How can a small protein cover a patch of aromatic and aliphatic side chains while also suiting the charged and polar groups around it? That is the problem posed by this site on a DUF2452 domain-containing protein from Gammaproteobacteria. All structures and outcomes here come from comparing computed models of the interface, not from measurement.

The target sequence: MAKNPNPQGKGGSLVLNTLDAHRALPVTLPPKQIDQISAELFTSLFVLESKFRFKPVPGQSYFLYRRPASGYWLALTPPRMMGESVAGQFIGICVLRSDMTWTLNLSESAANDADFLDELDQKKRAFDHRLQSAEQIDDLLPVYERGFDFYRRASAFALAYSLSRSMKRSGISGLSYDSARGLLADDSARKDS

The starting minibinder, 86 residues long: SIFEDLYDFLKEELGLNDFFIIYVFVQLLFELPEEEGEKLFDLMYEKWGSSKFIRKAYAGSTEESEAEFFAQFNEIMEEAEEFLNQ

The two are predicted to dock like this:
Amino acid sequence: MAKNPNPQGKGGSLVLNTLDAHRALPVTLPPKQIDQISAELFTSLFVLESKFRFKPVPGQSYFLYRRPASGYWLALTPPRMMGESVAGQFIGICVLRSDMTWTLNLSESAANDADFLDELDQKKRAFDHRLQSAEQIDDLLPVYERGFDFYRRASAFALAYSLSRSMKRSGISGLSYDSARGLLADDSARKDS
Amino acid sequence: SIFEDLYDFLKEELGLNDFFIIYVFVQLLFELPEEEGEKLFDLMYEKWGSSKFIRKAYAGSTEESEAEFFAQFNEIMEEAEEFLNQ
């Protein structure tokens, strides 16, 4: 039977990094409509395509930067403390939510940057095309991001599980986008029948 | 590896199906030192390395079985953590 080896604590083969009493993964999740799933998945994928090597903490704010030649990267340091010549353009603030989805609140600079907004729109259109073309919504979930750094891979896996659970609670797990839209569009009519 | 032994413990002694074992493993990725987390990832890729896995594993759980698992999640994680720290 497993035990905590007091005599082996000094060089034990596995020493866990003890987080506080809170687990990273959510225990309870609400159902989510397909439009919410789509929006959260797109935003989360956009953030996770950014480079970072730190362990993200739910509830903490992170700062997204863009360099034209280097792409997007996520940092712990806000722009006034980072030095803009080092960081590139400040795009916005990301938060990892307790459900393991990411948010992005654009900076005023990014929100008024036509080139950035056009790039973001092009990515959204490509995402929507993939979503609408997939046999199942689940096919877009990021479970096999072997090219990501460790914490990006772990976060992608956690995101996939969180959204999968919310989709199951909403009755859309395993459905195509069109089928999920049709089901939710009929939901109020079914309740009245 | 110790993660293979942990898998067998969770499956055989605690009776968890693969969907719940993966949830335990994903939580452990946030708790382990990165070097050990990479070994856990390698095992996960060997066992469940396709997106079809999520769909297939999810079909093996019900709303009731998920509720039972998550009601015991902290206790299950403590068992897993103790197993790894021996």
């Amino acid at each position: 039977m497993a035990k905590n080896p007091n005599p082996q604590g000094k060089g034990g083969s596995l020493v866990l990094n003890t987080l506080d009493a809170h687990r990273a993964l959510p225990v309870t999740l609400p159902p989510k409509q397909i439009d919410q799933i789509s929006a959260e998945l797109f935003t989360s994928l956009f953030v996770l395509e950014s480079k970072f090597r730190f362990k993200p903490v739910p509830g903490q704010s992170y700062f997204l930067y863009r360099r034209p030649a280097s792409g997007y990267w996520l940092a712990l340091t806000p722009p006034r403390m980072m030095g803009e010549s080092v960081a590139g353009q400040f795009i916005g603030i990301c938060v990892l939510r307790s459900d393991m989805t990411w948010t992005l609140n654009l900076s005023e600079s990014a929100a008024n940057d036509a080139d950035f907004l056009d790039e973001l729109d092009q990515k959204k259109r490509a995402f929507d095309h993939r979503l609408q073309s997939a046999e199942q919504i689940d096919d877009l979930l990021p479970v096999y991001e072997r090219g990501f750094d460790f914490y990006r891979r772990a976060s992608a896996f956690a995101l996939a599980y969180s959204l999968s659970r919310s989709m199951k609670r909403s009755g859309i797990s395993g459905l195509s986008y069109d089928s999920a839209r049709g089901l939710l569009a009929d939901d109020s009519a079914r309740k009245d029948s | 590896s110790i993660f293979e032994d942990l898998y067998d413990f969770l499956k055989e002694e605690l009776g968890l199906n693969d969907f719940f074992i993966i949830y335990v493993f994903v939580q452990l990725l946030f708790e382990l030192p990165e070097e050990e987390g990479e070994k856990l990832f390698d095992l996960m890729y060997e066992k469940w390395g396709s997106s079809k896995f999520i769909r297939k594993a999810y079909a093996g759980s019900t709303e009731e079985s998920e509720a039972e698992f998550f009601a015991q999640f902290n206790e299950i994680m403590e068992e897993a953590e103790e197993f790894l720290n021996q």

The binder's second and third helices lie against the target's Phe150, Ala154, Phe157 and Tyr161, while its fourth reaches the target's Ser164, Arg165 and Lys168. Each trial mutates the best binder so far, called the reference, and is compared with it.

What does Tyr45→Trp/Glu79→Met do, when Tyr45 rests on the target's Tyr144 and Arg146 and Glu79 has no lasting contact? The pair is computed to be unfavorable, and the starting design remains the reference. The binder shifts, Trp45 keeps only Tyr144, and Met79 finds no partner. The larger ring may fit poorly here.

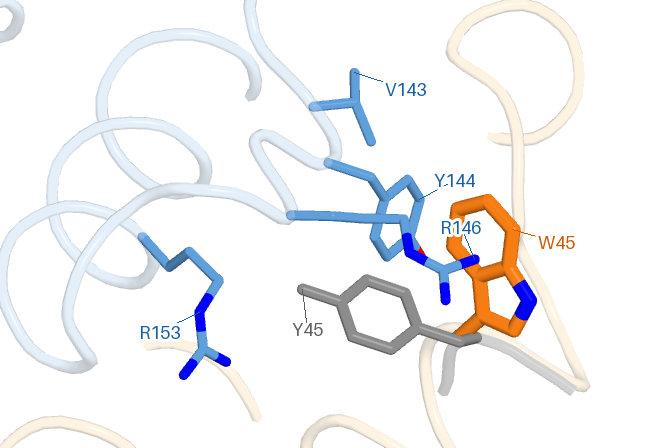
Tyr45→Trp near target Tyr144 and Arg146, with the old side chain gray, the new one orange and target residues blue. In every panel, a dashed line is a polar contact in that particular model; the text counts only contacts that most of the models share.

How does Tyr58→Gln/Glu63→His fare, given that Tyr58 lies across the target's Ser164, Arg165 and Lys168 and Glu63 grazes its Arg169? It is computed to be favorable and becomes the reference. In a shifted pose, Gln58 hydrogen-bonds to the target's Ser164 and Tyr161 backbone, while His63 still only grazes Arg169. A compact, neutral amide may suit this polar stretch better than a ring, though neither mutation is tested alone.

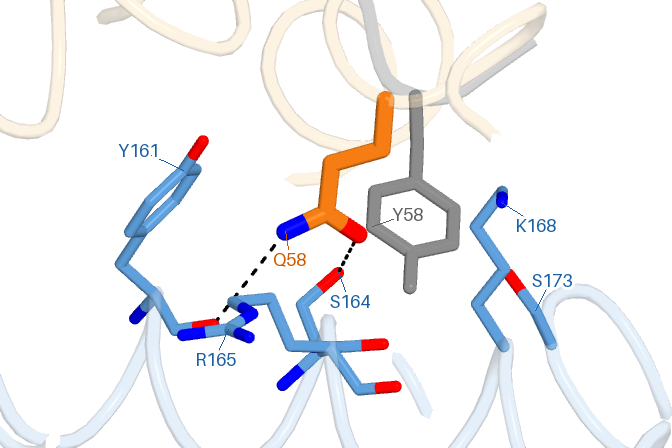
Tyr58→Gln beside target Tyr161, Ser164, Arg165 and Lys168.

What about Phe30→Tyr/Leu32→Tyr, where Phe30 sits among the target's Lys55, Met100, Tyr151 and Ala154, and Leu32 skims Tyr151 from a loop? This is computed to be strongly unfavorable and is dropped. Tyr30 keeps its neighbors except Tyr151, and Tyr32 meets the target's Asn6. An added hydroxyl may be hard to accommodate in the largely nonpolar surroundings of position 30.

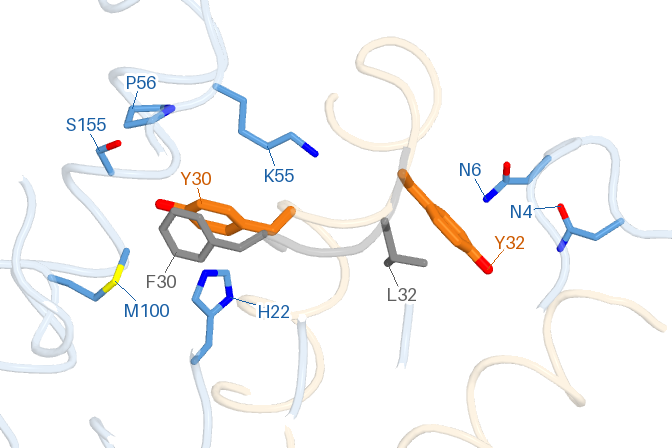
Phe30→Tyr/Leu32→Tyr with target Asn6, Lys55 and Met100.

What follows from Ser51→Thr/Gln58→Lys in the fourth helix, where Ser51 touches the target's Asp138 and Gln58 bonds to its Ser164 and Tyr161? The result is computed to be unfavorable, so the reference stands. Thr51 moves to the target's Asp139, and Lys58 leaves Tyr161 to bond with the target's Ser173 and Ser164 backbone. The longer, charged side chain may help push the binder out of position.

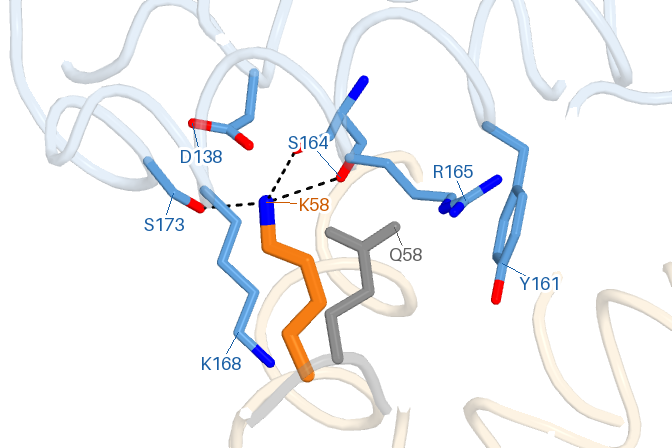
Gln58→Lys among target Tyr161, Ser164, Lys168 and Ser173.

And Gln58→Lys/Met77→His, which replaces the same glutamine along with a methionine lying on the target's Leu19? It is computed to be highly unfavorable and is discarded. Lys58 forms a salt bridge to the target's Asp138, and His77 adds a hydrogen bond to its Asp20. However, binder Tyr45 and Ser51 lose target Arg153 and Asp138 respectively, so the new polar bonds may come at the expense of existing packing.

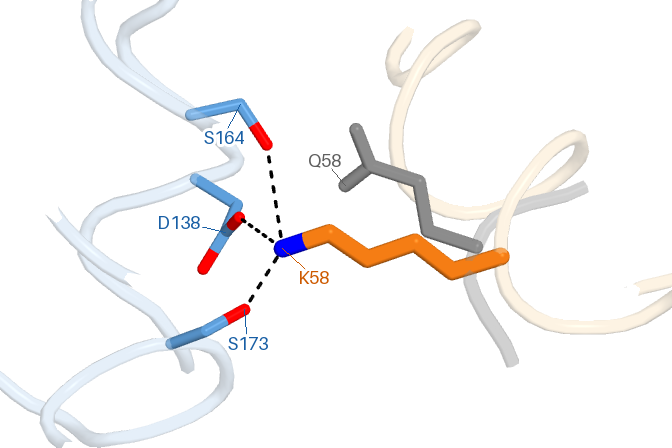
Gln58→Lys with target Asp138, Ser164 and Ser173, the old binder overlaid on the new pose.

What happens with Gln27→Glu/Glu31→Val in the second helix, where Gln27 lacks a regular partner and Glu31 brushes the target's Leu14, Val15 and Thr18? The change is computed to be about neutral and is not kept. Glu27 bonds to the target backbone at Ala24 and Leu25, and Val31 rests on its Leu19. These added contacts bring no evident gain.

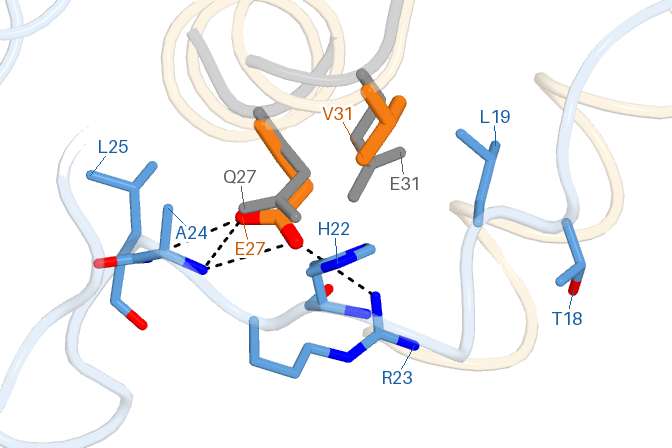
Gln27→Glu/Glu31→Val near target Leu19, Arg23, Ala24 and Leu25.

How does the interface take Ile22→Lys/Leu28→Trp, when Ile22 leans on the target's Tyr161 and Leu28 has no persistent contact? The pair is computed to be strongly unfavorable and is set aside. Lys22 still meets Tyr161 and Trp28 reaches the target's Leu19, but the binder shifts and sheds contacts at positions 45, 51 and 55. Either a charge on the aromatic patch or the added bulk could be responsible.

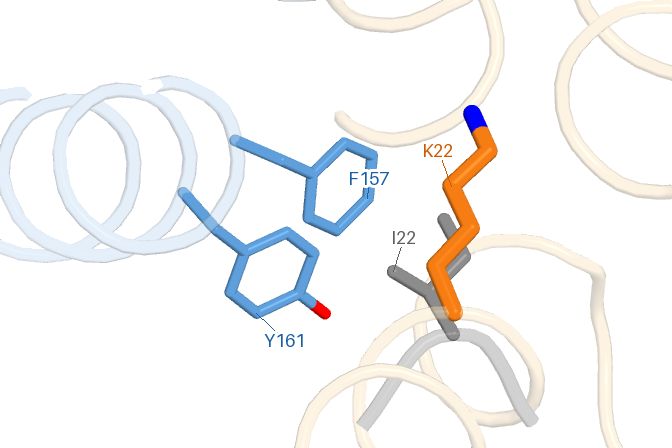
Ile22→Lys beside target Phe157 and Tyr161.

What comes of Phe41→Leu/Tyr45→Glu in the third helix, where Phe41 touches the target's Phe150, Arg153, Ala154 and Phe157, and Tyr45 its Tyr144, Arg146 and Arg153? This is computed to be unfavorable, leaving the reference unchanged. Leu41 loses Ala154, while binder Glu45 and Asp42 form salt bridges with Arg153. Charge pairing apparently fails to replace the lost nonpolar surface.

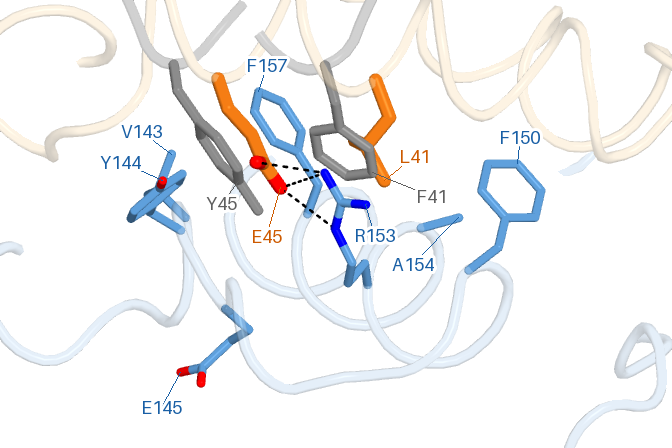
Phe41→Leu/Tyr45→Glu with target Tyr144, Phe150, Arg153 and Phe157.

Where does Gln58→Lys/Glu81→Pro lead, with Gln58 bonded to the target's Ser164 and Glu81 just reaching its Val15? It is computed to be highly unfavorable and is rejected. Lys58 again pairs with the target's Asp138 and Pro81 meets its Leu16, while binder Phe30 stops packing against target Lys55. All three lysine variants shift the pose, which casts suspicion on that residue, though proline may also disturb the fifth helix.

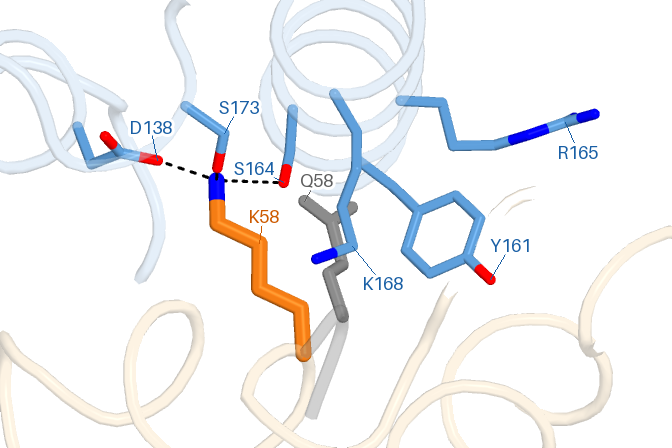
Gln58→Lys near target Asp138, Ser164, Lys168 and Ser173.

What is the effect of Phe30→Lys/His63→Tyr, replacing the ring beside the target's Met100 and Tyr151 and a histidine at the fringe of its Arg169? The trial is computed to be strongly unfavorable, and the reference holds. Lys30 retains Met100 and a backbone hydrogen bond to the target's Lys55 but loses its Tyr151 and Ala154; Tyr63 has no stable partner. A flexible, charged chain probably cannot fill the ring's place.

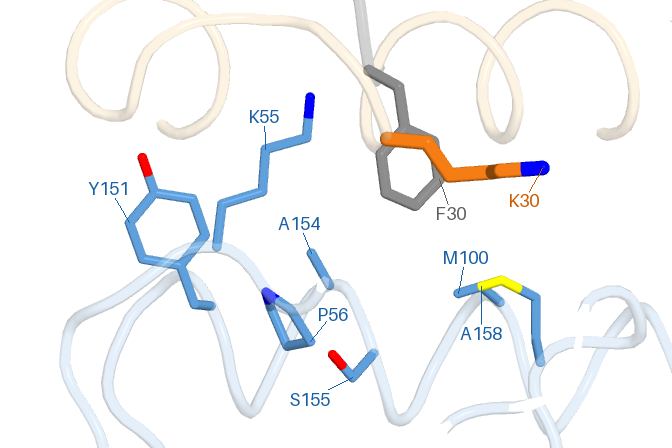
Phe30→Lys among target Lys55, Met100, Tyr151 and Ala154.

How about Leu29→Phe/Arg55→His, when Leu29 lies on the target's Phe150 and Ala154, and binder Arg55 bonds to target Gln136 and touches Ser173 and Gly174? The pair is computed to be very unfavorable and is not retained. Phe29 keeps the same neighbors, while His55 bonds to Ser173 but loses Gln136 and Gly174. Histidine's shorter reach or crowding by the new phenyl ring may explain the result.

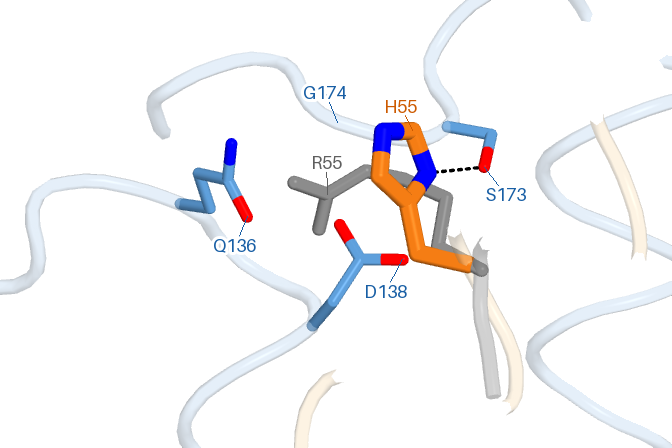
Arg55→His with target Gln136, Asp138, Ser173 and Gly174.

What does Phe70→Tyr/Asn85→Lys do in the fifth helix, where Phe70 touches the target's Val27 and Asn85 has no consistent contact? It is computed to be roughly neutral, so the reference stays. Tyr70 exchanges Val27 for packing and a hydrogen bond with the target's Arg165, perhaps an even trade, and Lys85 remains unengaged.

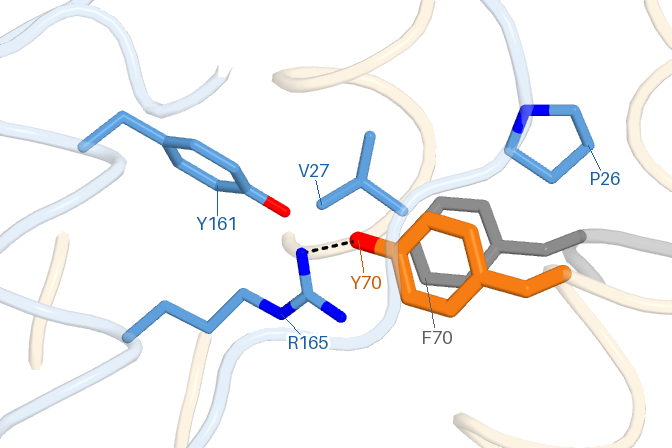
Phe70→Tyr near target Val27 and Arg165.

What if Tyr45→Glu/Gln58→Phe replaces both the ring on the target's Tyr144 and the amide bonded to its Ser164? The combination is computed to be unfavorable and is dropped. Glu45 forms a salt bridge with the target's Arg146, and Phe58 lies along its Tyr161, Ser164, Arg165 and Lys168 without hydrogen bonds. Reduced packing at 45 and lost polar bonding at 58 are both plausible costs.

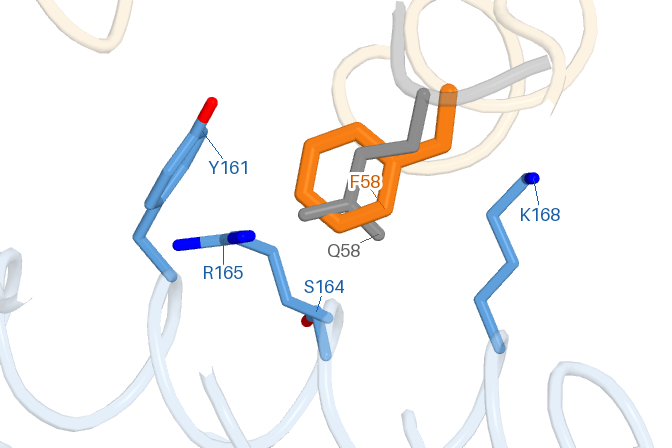
Gln58→Phe beside target Tyr161, Ser164, Arg165 and Lys168.

How does Phe30→Ile/Glu81→Gly turn out, given Phe30's seat among the target's Lys55, Met100, Tyr151 and Ala154 and Glu81's faint contact with its Val15? It is computed to be strongly unfavorable and goes no further. Ile30 keeps only Met100 and loses the backbone bond to Lys55, while Gly81 grazes the target's Gly12. Hydrophobicity alone seems insufficient at 30, although glycine may also loosen its own helix.

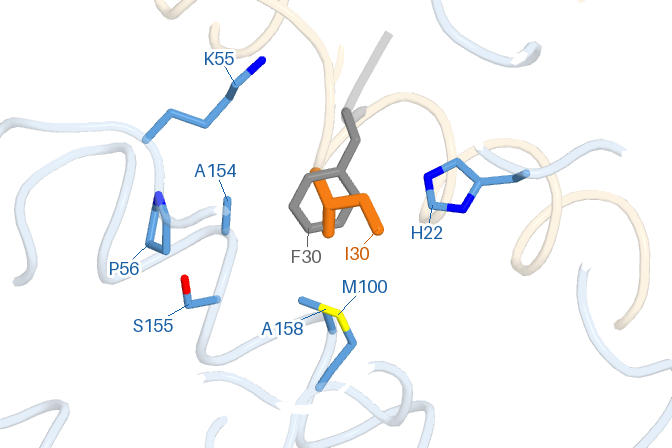
Phe30→Ile with target Lys55, Met100 and Ala154.

What results from Tyr45→Ile/Ser61→Thr, where Tyr45 meets the target's Tyr144, Arg146 and Arg153, and Ser61 bonds to its Lys168 from a loop? This is computed to be favorable and becomes the reference. Ile45 leaves the arginines and sits against the target's Tyr144 and Phe157, while Thr61 preserves the bonds to Lys168. Binder Phe41 also trades target Phe150 and Ala154 for Tyr144. A compact aliphatic group may fit these rings better, but threonine could share the credit.

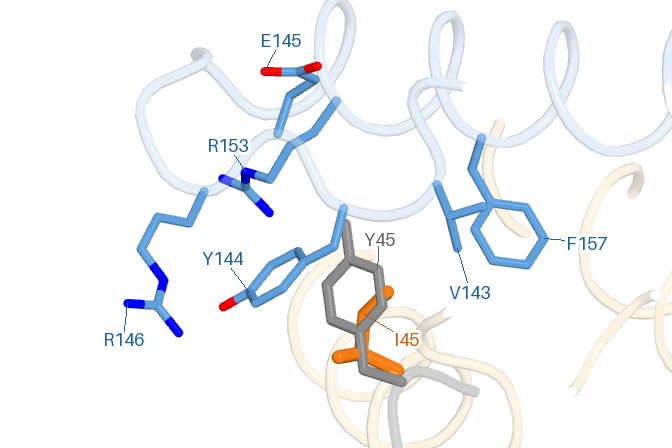
Tyr45→Ile near target Tyr144, Arg146, Arg153 and Phe157.

What does Glu66→Ala/Asn74→Asp bring, when Glu66 forms a salt bridge with the target's Arg165 and Asn74 skims its Arg23? The pair is computed to be about neutral and is not adopted. Ala66 scarcely reaches Arg165, while Asp74 pairs with Arg23, so one salt bridge may simply offset the other.

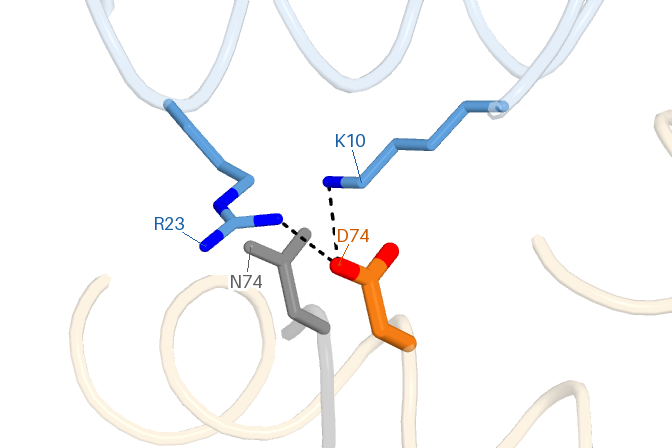
Asn74→Asp with target Lys10 and Arg23.

The best design overall carries Tyr45→Ile/Tyr58→Gln/Ser61→Thr/Glu63→His. It is computed to be favorable relative to the start, and its interface is predicted with confidence.

Its sequence: SIFEDLYDFLKEELGLNDFFIIYVFVQLLFELPEEEGEKLFDLMIEKWGSSKFIRKAQAGTTHESEAEFFAQFNEIMEEAEEFLNQ

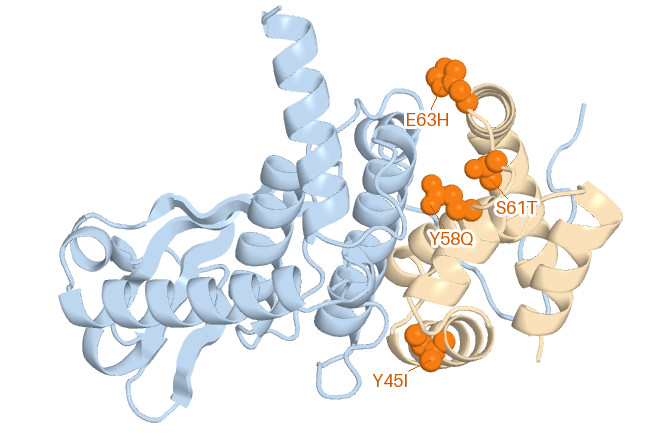
The final complex, with the target pale blue, the binder pale orange and side chains that differ from the start as orange spheres.

What, then, does this target want from a binder? The predictions favor a nonpolar center, with binder Phe19, Ile22, Tyr23, Val26, Leu29, Phe41, Met44 and Ile54 covering the region around the target's Phe150, Phe157 and Tyr161. They favor phenylalanine at binder position 30, beside target Met100 and Tyr151, and a compact hydrophobic residue at 45. At the rim they favor a neutral amide at 58 for target Ser164, a small hydroxyl side chain at 61 for Lys168, and arginine at 55 for Gln136 and Asp138. In the final model, binder Glu38, Glu66 and His63 also engage target Arg153, Arg165 and Arg169 respectively.

The predictions disfavor designs with tyrosine, lysine or isoleucine at 30, lysine at 22, glutamate or tryptophan at 45, and lysine or an aromatic ring at 58. Because the mutations come in pairs, each preference is an inference. New salt bridges and hydrogen bonds do not by themselves improve the modelled interface, particularly when existing packing is lost.